Changes to a nanobody modelled against a Halobacteriovorax protein

The target was a gamma-glutamylcyclotransferase AIG2-like domain-containing protein from Halobacteriovorax.

Target sequence: MKIFVFGSLLSQDVLNIVLGENHIRLDKLPIKEISNFQAYYVENEDYPMLVEKEYEVLSGKVITIDNKEHLDRLTHYEGEENPLKIISADDSLYAFLADSTLTPSPKKWDLNNWLQSPAYKDFLERVKKFMSQIELGLDNW

Starting nanobody, numbered sequentially along the chain: QVQLQESGGGLVQPGGSLRLSCAASGTTLSKNINGWYRQAPGKERELVASITPGGSIAYAESVEGRFTISRDNVKNTLYLQMNSLKPEDTAMYYCRDETNFSWGQGTQVTVSS

All structures and binding outcomes reported here came from computed models of the interface, and none was measured.

(1) With A58S and N100G, the first candidate was predicted to bind far more loosely than the starting design, which remained the current lead. The binder's Ala58, in CDR2, had rested against target Ile86, while Asn100 in CDR3 had grazed target Lys68. The candidate could not be placed reliably on the target. A hydroxyl beside a hydrophobic residue or a more flexible CDR3 could have been responsible, but the two changes were not separated.

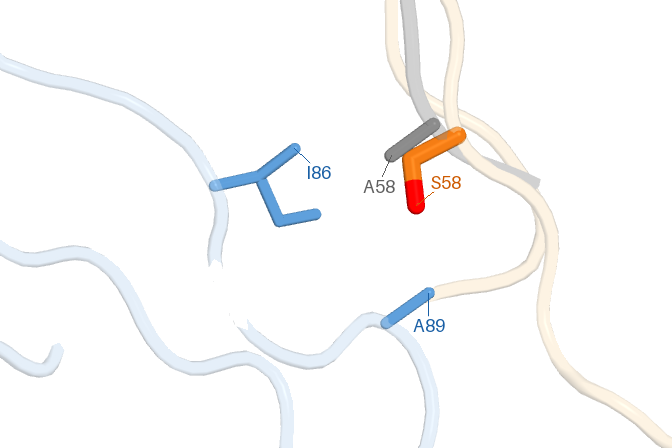
The A58S change near target Ile86 and Ala89, with the old side chain in gray, the new one in orange and target residues in blue. The close-ups each come from a single predicted structure, whose polar contacts are dashed; the discussion ignores those that don't recur across predictions.

(2) The binder was altered by S50N and S56D, both in CDR2, and its predicted grip tightened. Asn50 kept the contact that serine had made with target Ile86 and added a hydrogen bond to target Tyr94. Ser56 had only brushed target Lys85, whereas Asp56 lay against it and formed a salt bridge. A longer polar side chain and a complementary charge both plausibly suited these strand residues. The pair was carried forward as the current lead.

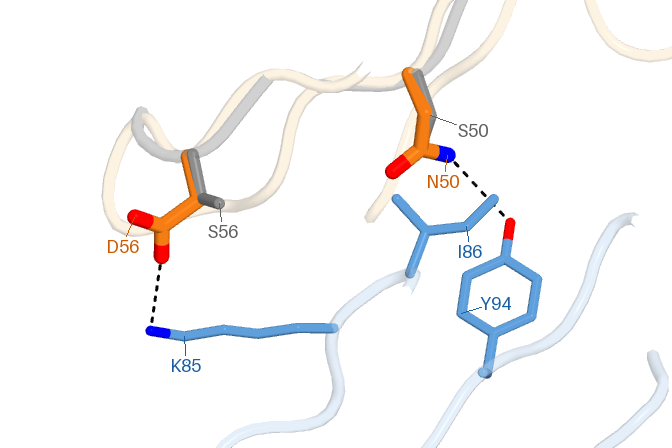
The S50N and S56D changes with target Lys85, Ile86 and Tyr94.

(3) When introduced together, D56L and T99E severely impaired predicted binding. No dependable complex emerged. Leucine could not maintain the salt bridge from binder position 56 to target Lys85. In CDR3, Thr99 had lightly touched target Lys68 and Leu71, and a glutamate there might have been unwelcome beside the leucine despite the nearby positive charge. Neither change was kept.

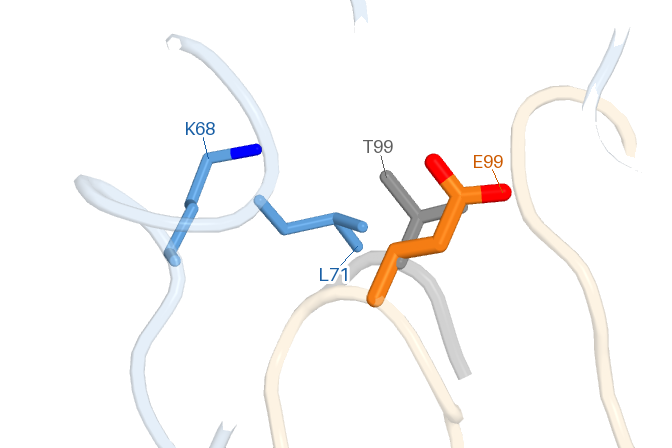
The T99E change beside target Lys68 and Leu71.

(4) Candidate F101P showed a large loss in computed affinity and was discarded. Phe101, in the binder's CDR3, had nestled among target Met1, Ile65, Asp66, Asn67, Lys68 and Leu71, where a strand runs through a loop into a helix. With proline, the model found no convincing binding position. This single change suggested that Phe101 was an anchor, although proline restricts the backbone as well as removing the aromatic ring.

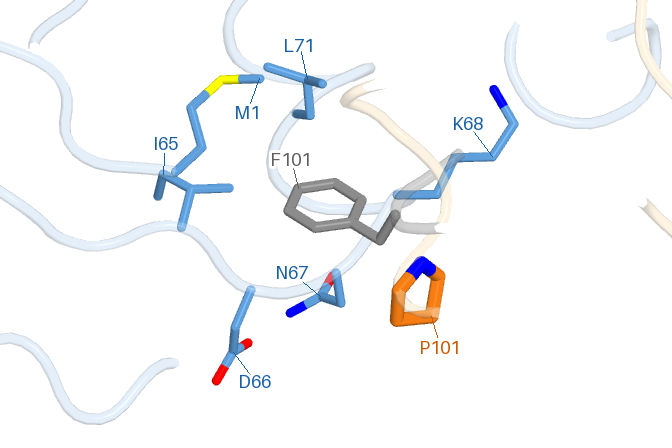
The F101P change, laid onto the earlier design's pose, with target Met1, Ile65, Asp66, Asn67, Lys68 and Leu71.

(5) After N34L, the binder was expected to hold the target more tightly than the current lead did. Neither asparagine nor leucine at this CDR1 position made a persistent contact with the target, so the contacts did not explain the gain. Leucine may have filled the nanobody's own interior better and steadied the neighbouring Ile33. This candidate became the current lead.

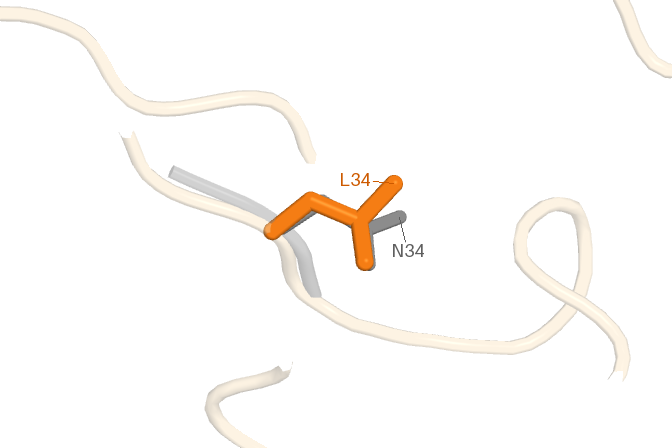
The N34L change, with no target residue close enough to be drawn.

(6) Swapping in A58P and N100T gave a much weaker binder in the prediction, and the current lead stood. The binder's Ala58 had lain against target Ile86 and its Asn100 against target Lys68, but the candidate had no trustworthy pose. Proline might have distorted the strand at the end of CDR2, or branched threonine might have fitted poorly next to Phe101. As in candidate 1, the two positions changed together.

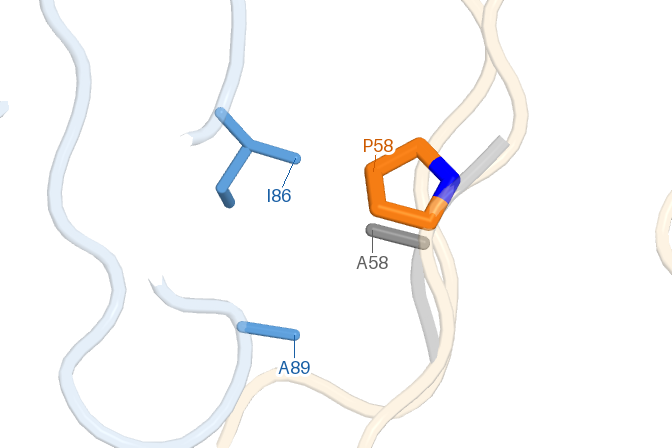
The A58P change near target Ile86 and Ala89.

(7) The pairing of Y59L and E98V was predicted to bind more loosely than the current lead and was dropped. Binder position 59, in CDR2, only skimmed target Ala89 with either side chain. In CDR3, Glu98 had formed a hydrogen bond with target Tyr94, whereas Val98 made only glancing contact with Tyr94 and Met1. Losing that bond with little in return may have mattered, as may removing the Tyr59 ring from the nanobody's own surface.

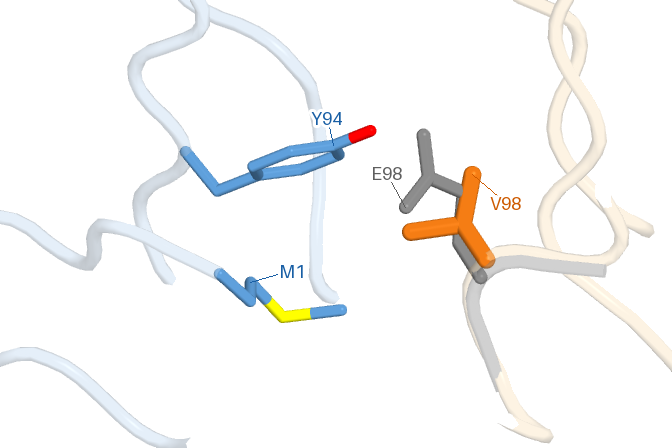
The E98V change with target Met1 and Tyr94.

(8) The binder was next altered by T52D and E98T, which strengthened its modelled hold and made it the current lead. In CDR2, Thr52 had grazed target Leu84 and Lys85, while Asp52 pressed against Lys85 and formed a salt bridge. Thr98 gave up the hydrogen bond to target Tyr94 but settled against Met1. Elsewhere, binder Leu47 gained packing with target Ser92, and Asn50 with Tyr94. Binder Asp56 and Ala58 eased away from Lys85 and Ile86, respectively, though Asp56 kept its salt bridge. A second carboxylate at Lys85 was a plausible source of the gain, and the Glu98 hydrogen bond was evidently dispensable in this combination.

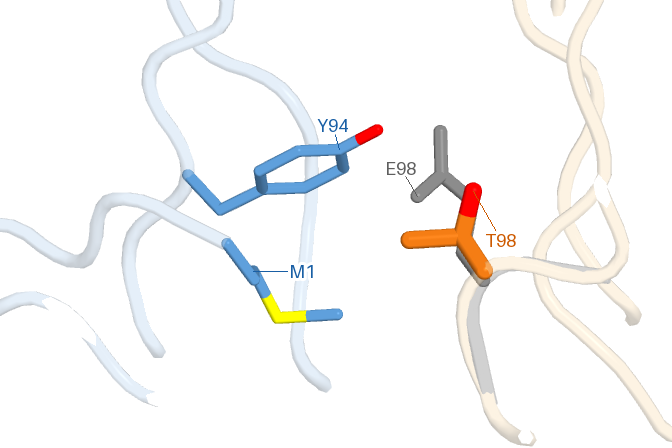
The E98T change with target Met1 and Tyr94.

(9) When introduced alone, F101R greatly impaired predicted binding, leaving no credible arrangement of the two proteins. Arginine is large, but it is flexible and charged. It was probably a poor substitute for a phenyl ring among target Met1, Ile65 and Leu71, and next to the positive Lys68, even with Asp66 nearby. The lead retained Phe101.

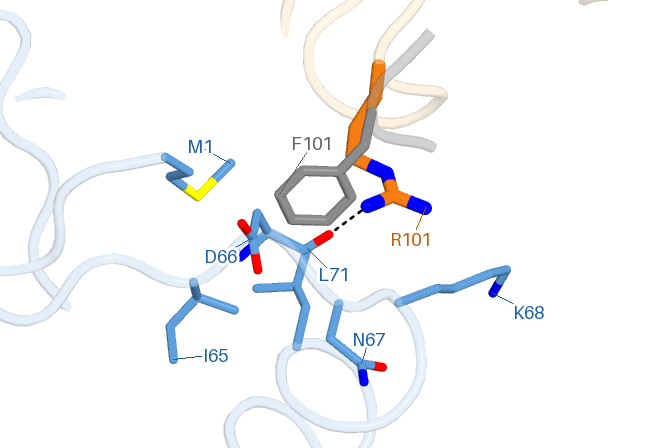
The F101R change among target Met1, Ile65, Asp66, Asn67, Lys68 and Leu71.

(10) The candidate carrying A58S and T99V showed a loss in computed affinity and was set aside. Binder Ser58 touched target Ile86 and Ala89 as lightly as alanine had. Val99 made firmer contact with target Leu71 than threonine had, but binder Asn50 lost its packing against target Tyr94. The added hydrophobic contact thus brought no net benefit. Because a pose survived here, Ser58 did not invariably cause the collapse seen in candidate 1.

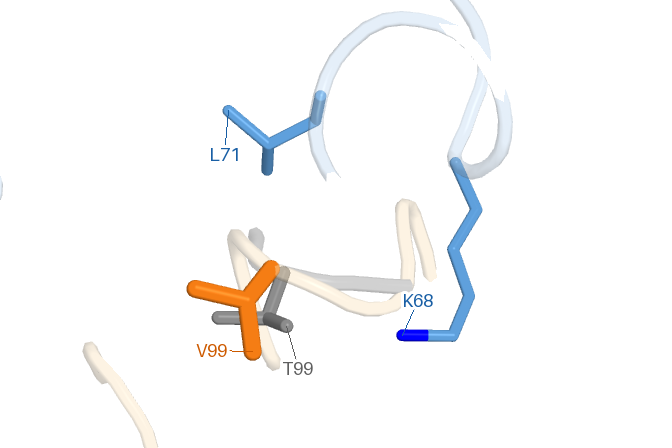
The T99V change beside target Lys68 and Leu71.

(11) After D56G and F101T, the binder was expected to hold on far more loosely than the current lead, and its placement became uncertain. Glycine removed the carboxylate that binder position 56 had offered target Lys85. Threonine was probably too small to span the patch around target Ile65 and Leu71 that Phe101 had covered. The earlier changes at 101 suggested that this loss alone could have sufficed. Both changes were discarded.

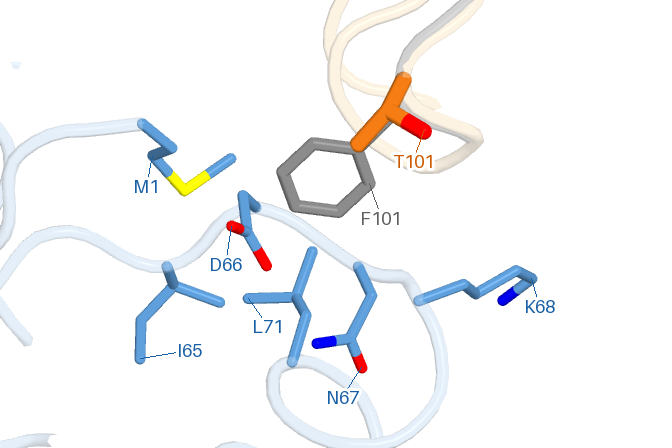
The F101T change, laid onto the earlier design's pose, with target Met1, Ile65, Asp66, Asn67, Lys68 and Leu71.

(12) Swapping in D52L and F101Y produced a far weaker predicted binder, again without a reliable pose, and the lead was unchanged. Leucine removed the salt bridge between binder Asp52 and target Lys85. Tyrosine preserved the ring at 101 but added a hydroxyl, which may have lacked room or a partner at that site. With the salt bridge lost at the same time, intolerance of tyrosine was not established.

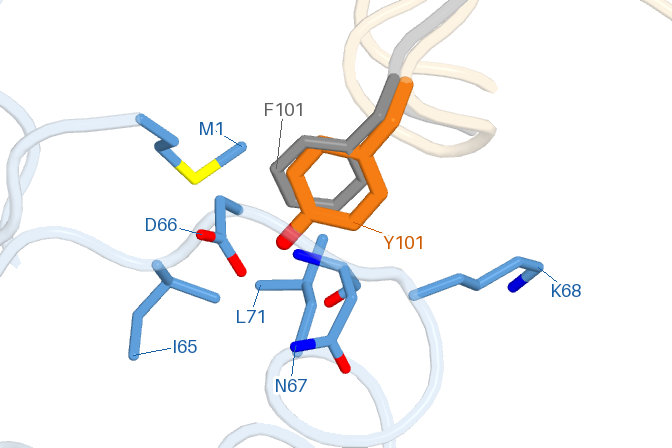
The F101Y change, laid onto the earlier design's pose, with target Met1, Ile65, Asp66, Asn67, Lys68 and Leu71.

(13) The changes I33V and Y59D were predicted to loosen binding relative to the current lead and were not adopted. In CDR1, Ile33 had reached both Leu84 and Tyr94 of the target, while the shorter valine reached only Tyr94. Asp59 brushed target Ala89 much as tyrosine had. Reduced hydrophobic coverage was the visible difference, although an effect of the new charge could not be excluded.

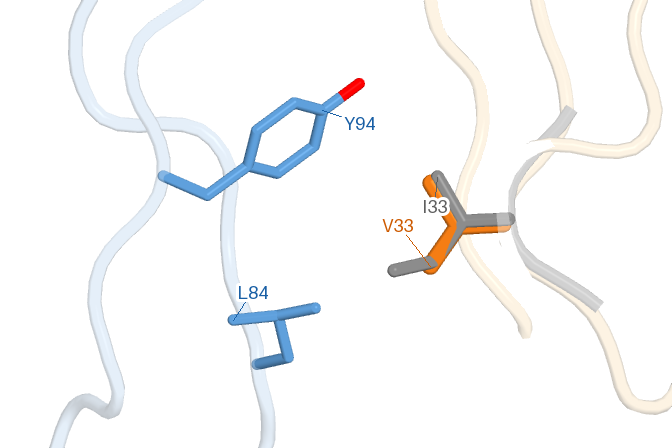
The I33V change with target Leu84 and Tyr94.

(14) The binder was altered by N50S and A58V, and its computed grip loosened sharply. Returning to serine at 50 removed the hydrogen bond to target Tyr94 and left only faint contact with Tyr94 and Ile86. Val58 sat more closely against target Ile86 and Ala89 than alanine had, but either failed to compensate or added crowding of its own. The result was consistent with Asn50 having contributed to candidate 2, and the lead kept Asn50 and Ala58.

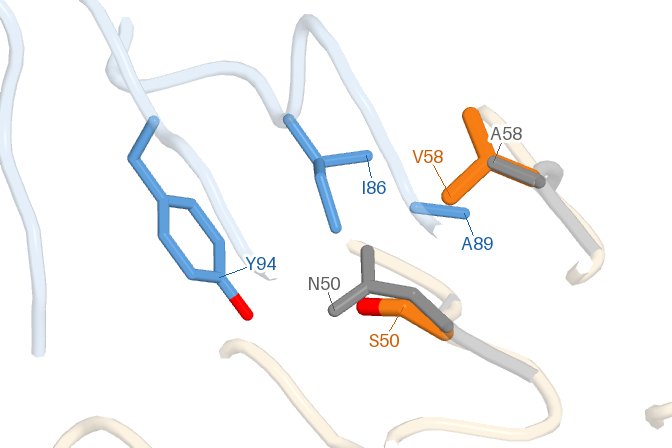
The N50S and A58V changes with target Ile86, Ala89 and Tyr94.

(15) When combined, D52T and T99N strongly impaired modelled binding and were rejected. The restored Thr52 lost the salt bridge to target Lys85 and merely grazed Leu84, while Asn99 remained as marginal to target Lys68 and Leu71 as threonine had been. Binder Asp56 moved closer to Lys85, but packing was lost between binder Asn50 and target Tyr94, Asn100 and Lys68, and Phe101 and Met1. Asp52 may therefore have helped seat the wider interface, though Asn99 could also have disturbed CDR3.

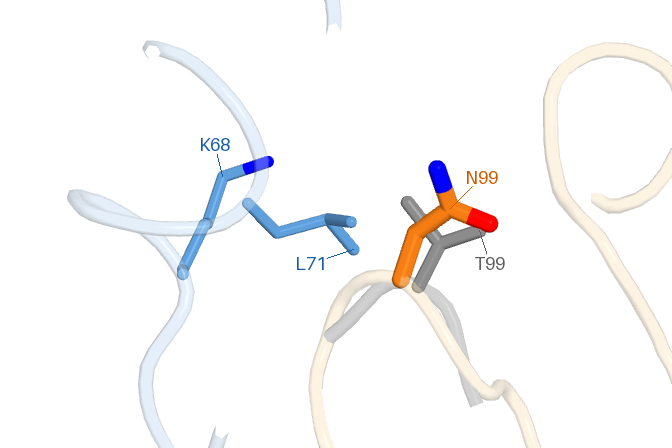
The T99N change beside target Lys68 and Leu71.

(16) Candidate I33G showed a large drop in predicted affinity and was not retained. Glycine made no lasting contact where isoleucine had covered target Leu84 and Tyr94. The interface rearranged: binder framework residue Tyr37 formed a hydrogen bond to target Tyr94, and Leu47 gained contact with Ile86 and a backbone hydrogen bond to Ser92. Meanwhile binder Asn50 lost its packing with Tyr94, and Phe101 with Leu71. The new bonds apparently could not replace a hydrophobic side chain at 33.

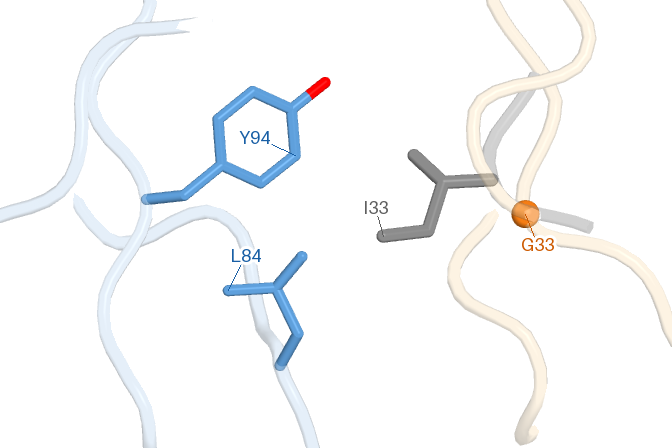
The I33G change with target Leu84 and Tyr94.

(17) After D52P and Y59S, the binder was expected to hold the target much more loosely than the current lead did. Pro52 only skimmed target Leu84 and could not pair with Lys85, while Ser59 kept the same slight contact with Ala89. Binder Leu47 and Ala58 closed in on target Ile86, but Asn100 lost its packing with Lys68. The missing salt bridge was a likely cause, possibly compounded by proline's rigidity or the loss of Tyr59. The lead was unchanged.

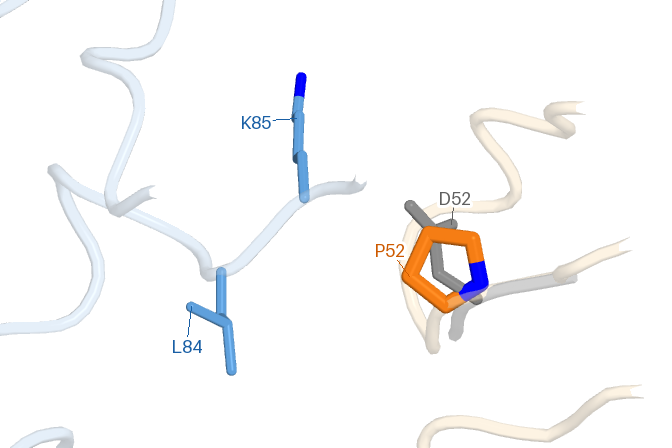
The D52P change with target Leu84 and Lys85.

The best design overall was candidate 8, which carried N34L, S50N, T52D, S56D and E98T. It was predicted to bind far better than the starting nanobody, and its interface was modelled with confidence.

Final sequence: QVQLQESGGGLVQPGGSLRLSCAASGTTLSKNILGWYRQAPGKERELVANIDPGGDIAYAESVEGRFTISRDNVKNTLYLQMNSLKPEDTAMYYCRDTTNFSWGQGTQVTVSS

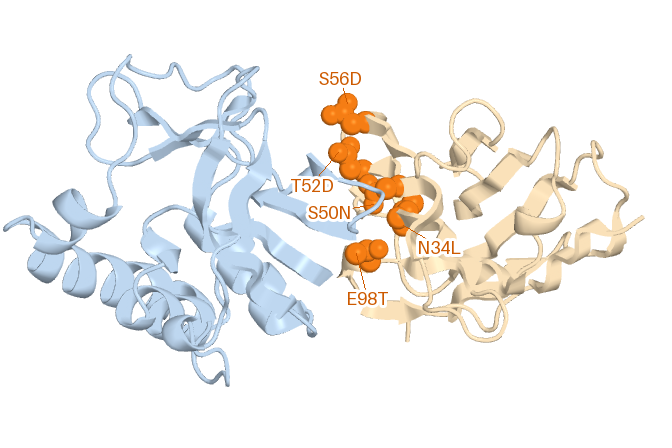
The whole final complex, with the target in pale blue, the binder in pale orange and the side chains that differ from the start as orange spheres.

For this target, the predictions favored two hydrophobic anchors on the binder: phenylalanine at 101, in the patch around target Met1, Ile65 and Leu71, and isoleucine at 33, across target Leu84 and Tyr94. Single changes supported both. They also favored asparagine at 50, to lie against target Ile86 and form a hydrogen bond with Tyr94, and aspartates at 52 and 56, to pair with target Lys85, although that evidence came from paired changes. Leucine was preferred over asparagine at 34 despite making no steady contact.

Around these positions, the favored design had Thr98 against target Met1, Asn100 against Lys68 and framework Leu47 against Ala89 and Ser92. Framework Glu61 made a backbone hydrogen bond to target Asp90, although their like charges lay close together and no alternative was tried.

The predictions argued against shrinking either anchor, placing a charge at 101, shortening Asn50 or removing either aspartate. Every candidate that replaced Ala58, Tyr59, Thr99 or Asn100 also fared worse, always alongside a second change. Extra contact at the margins, such as valine at 58 or 99, brought no predicted gain when contacts with target Tyr94 weakened at the same time.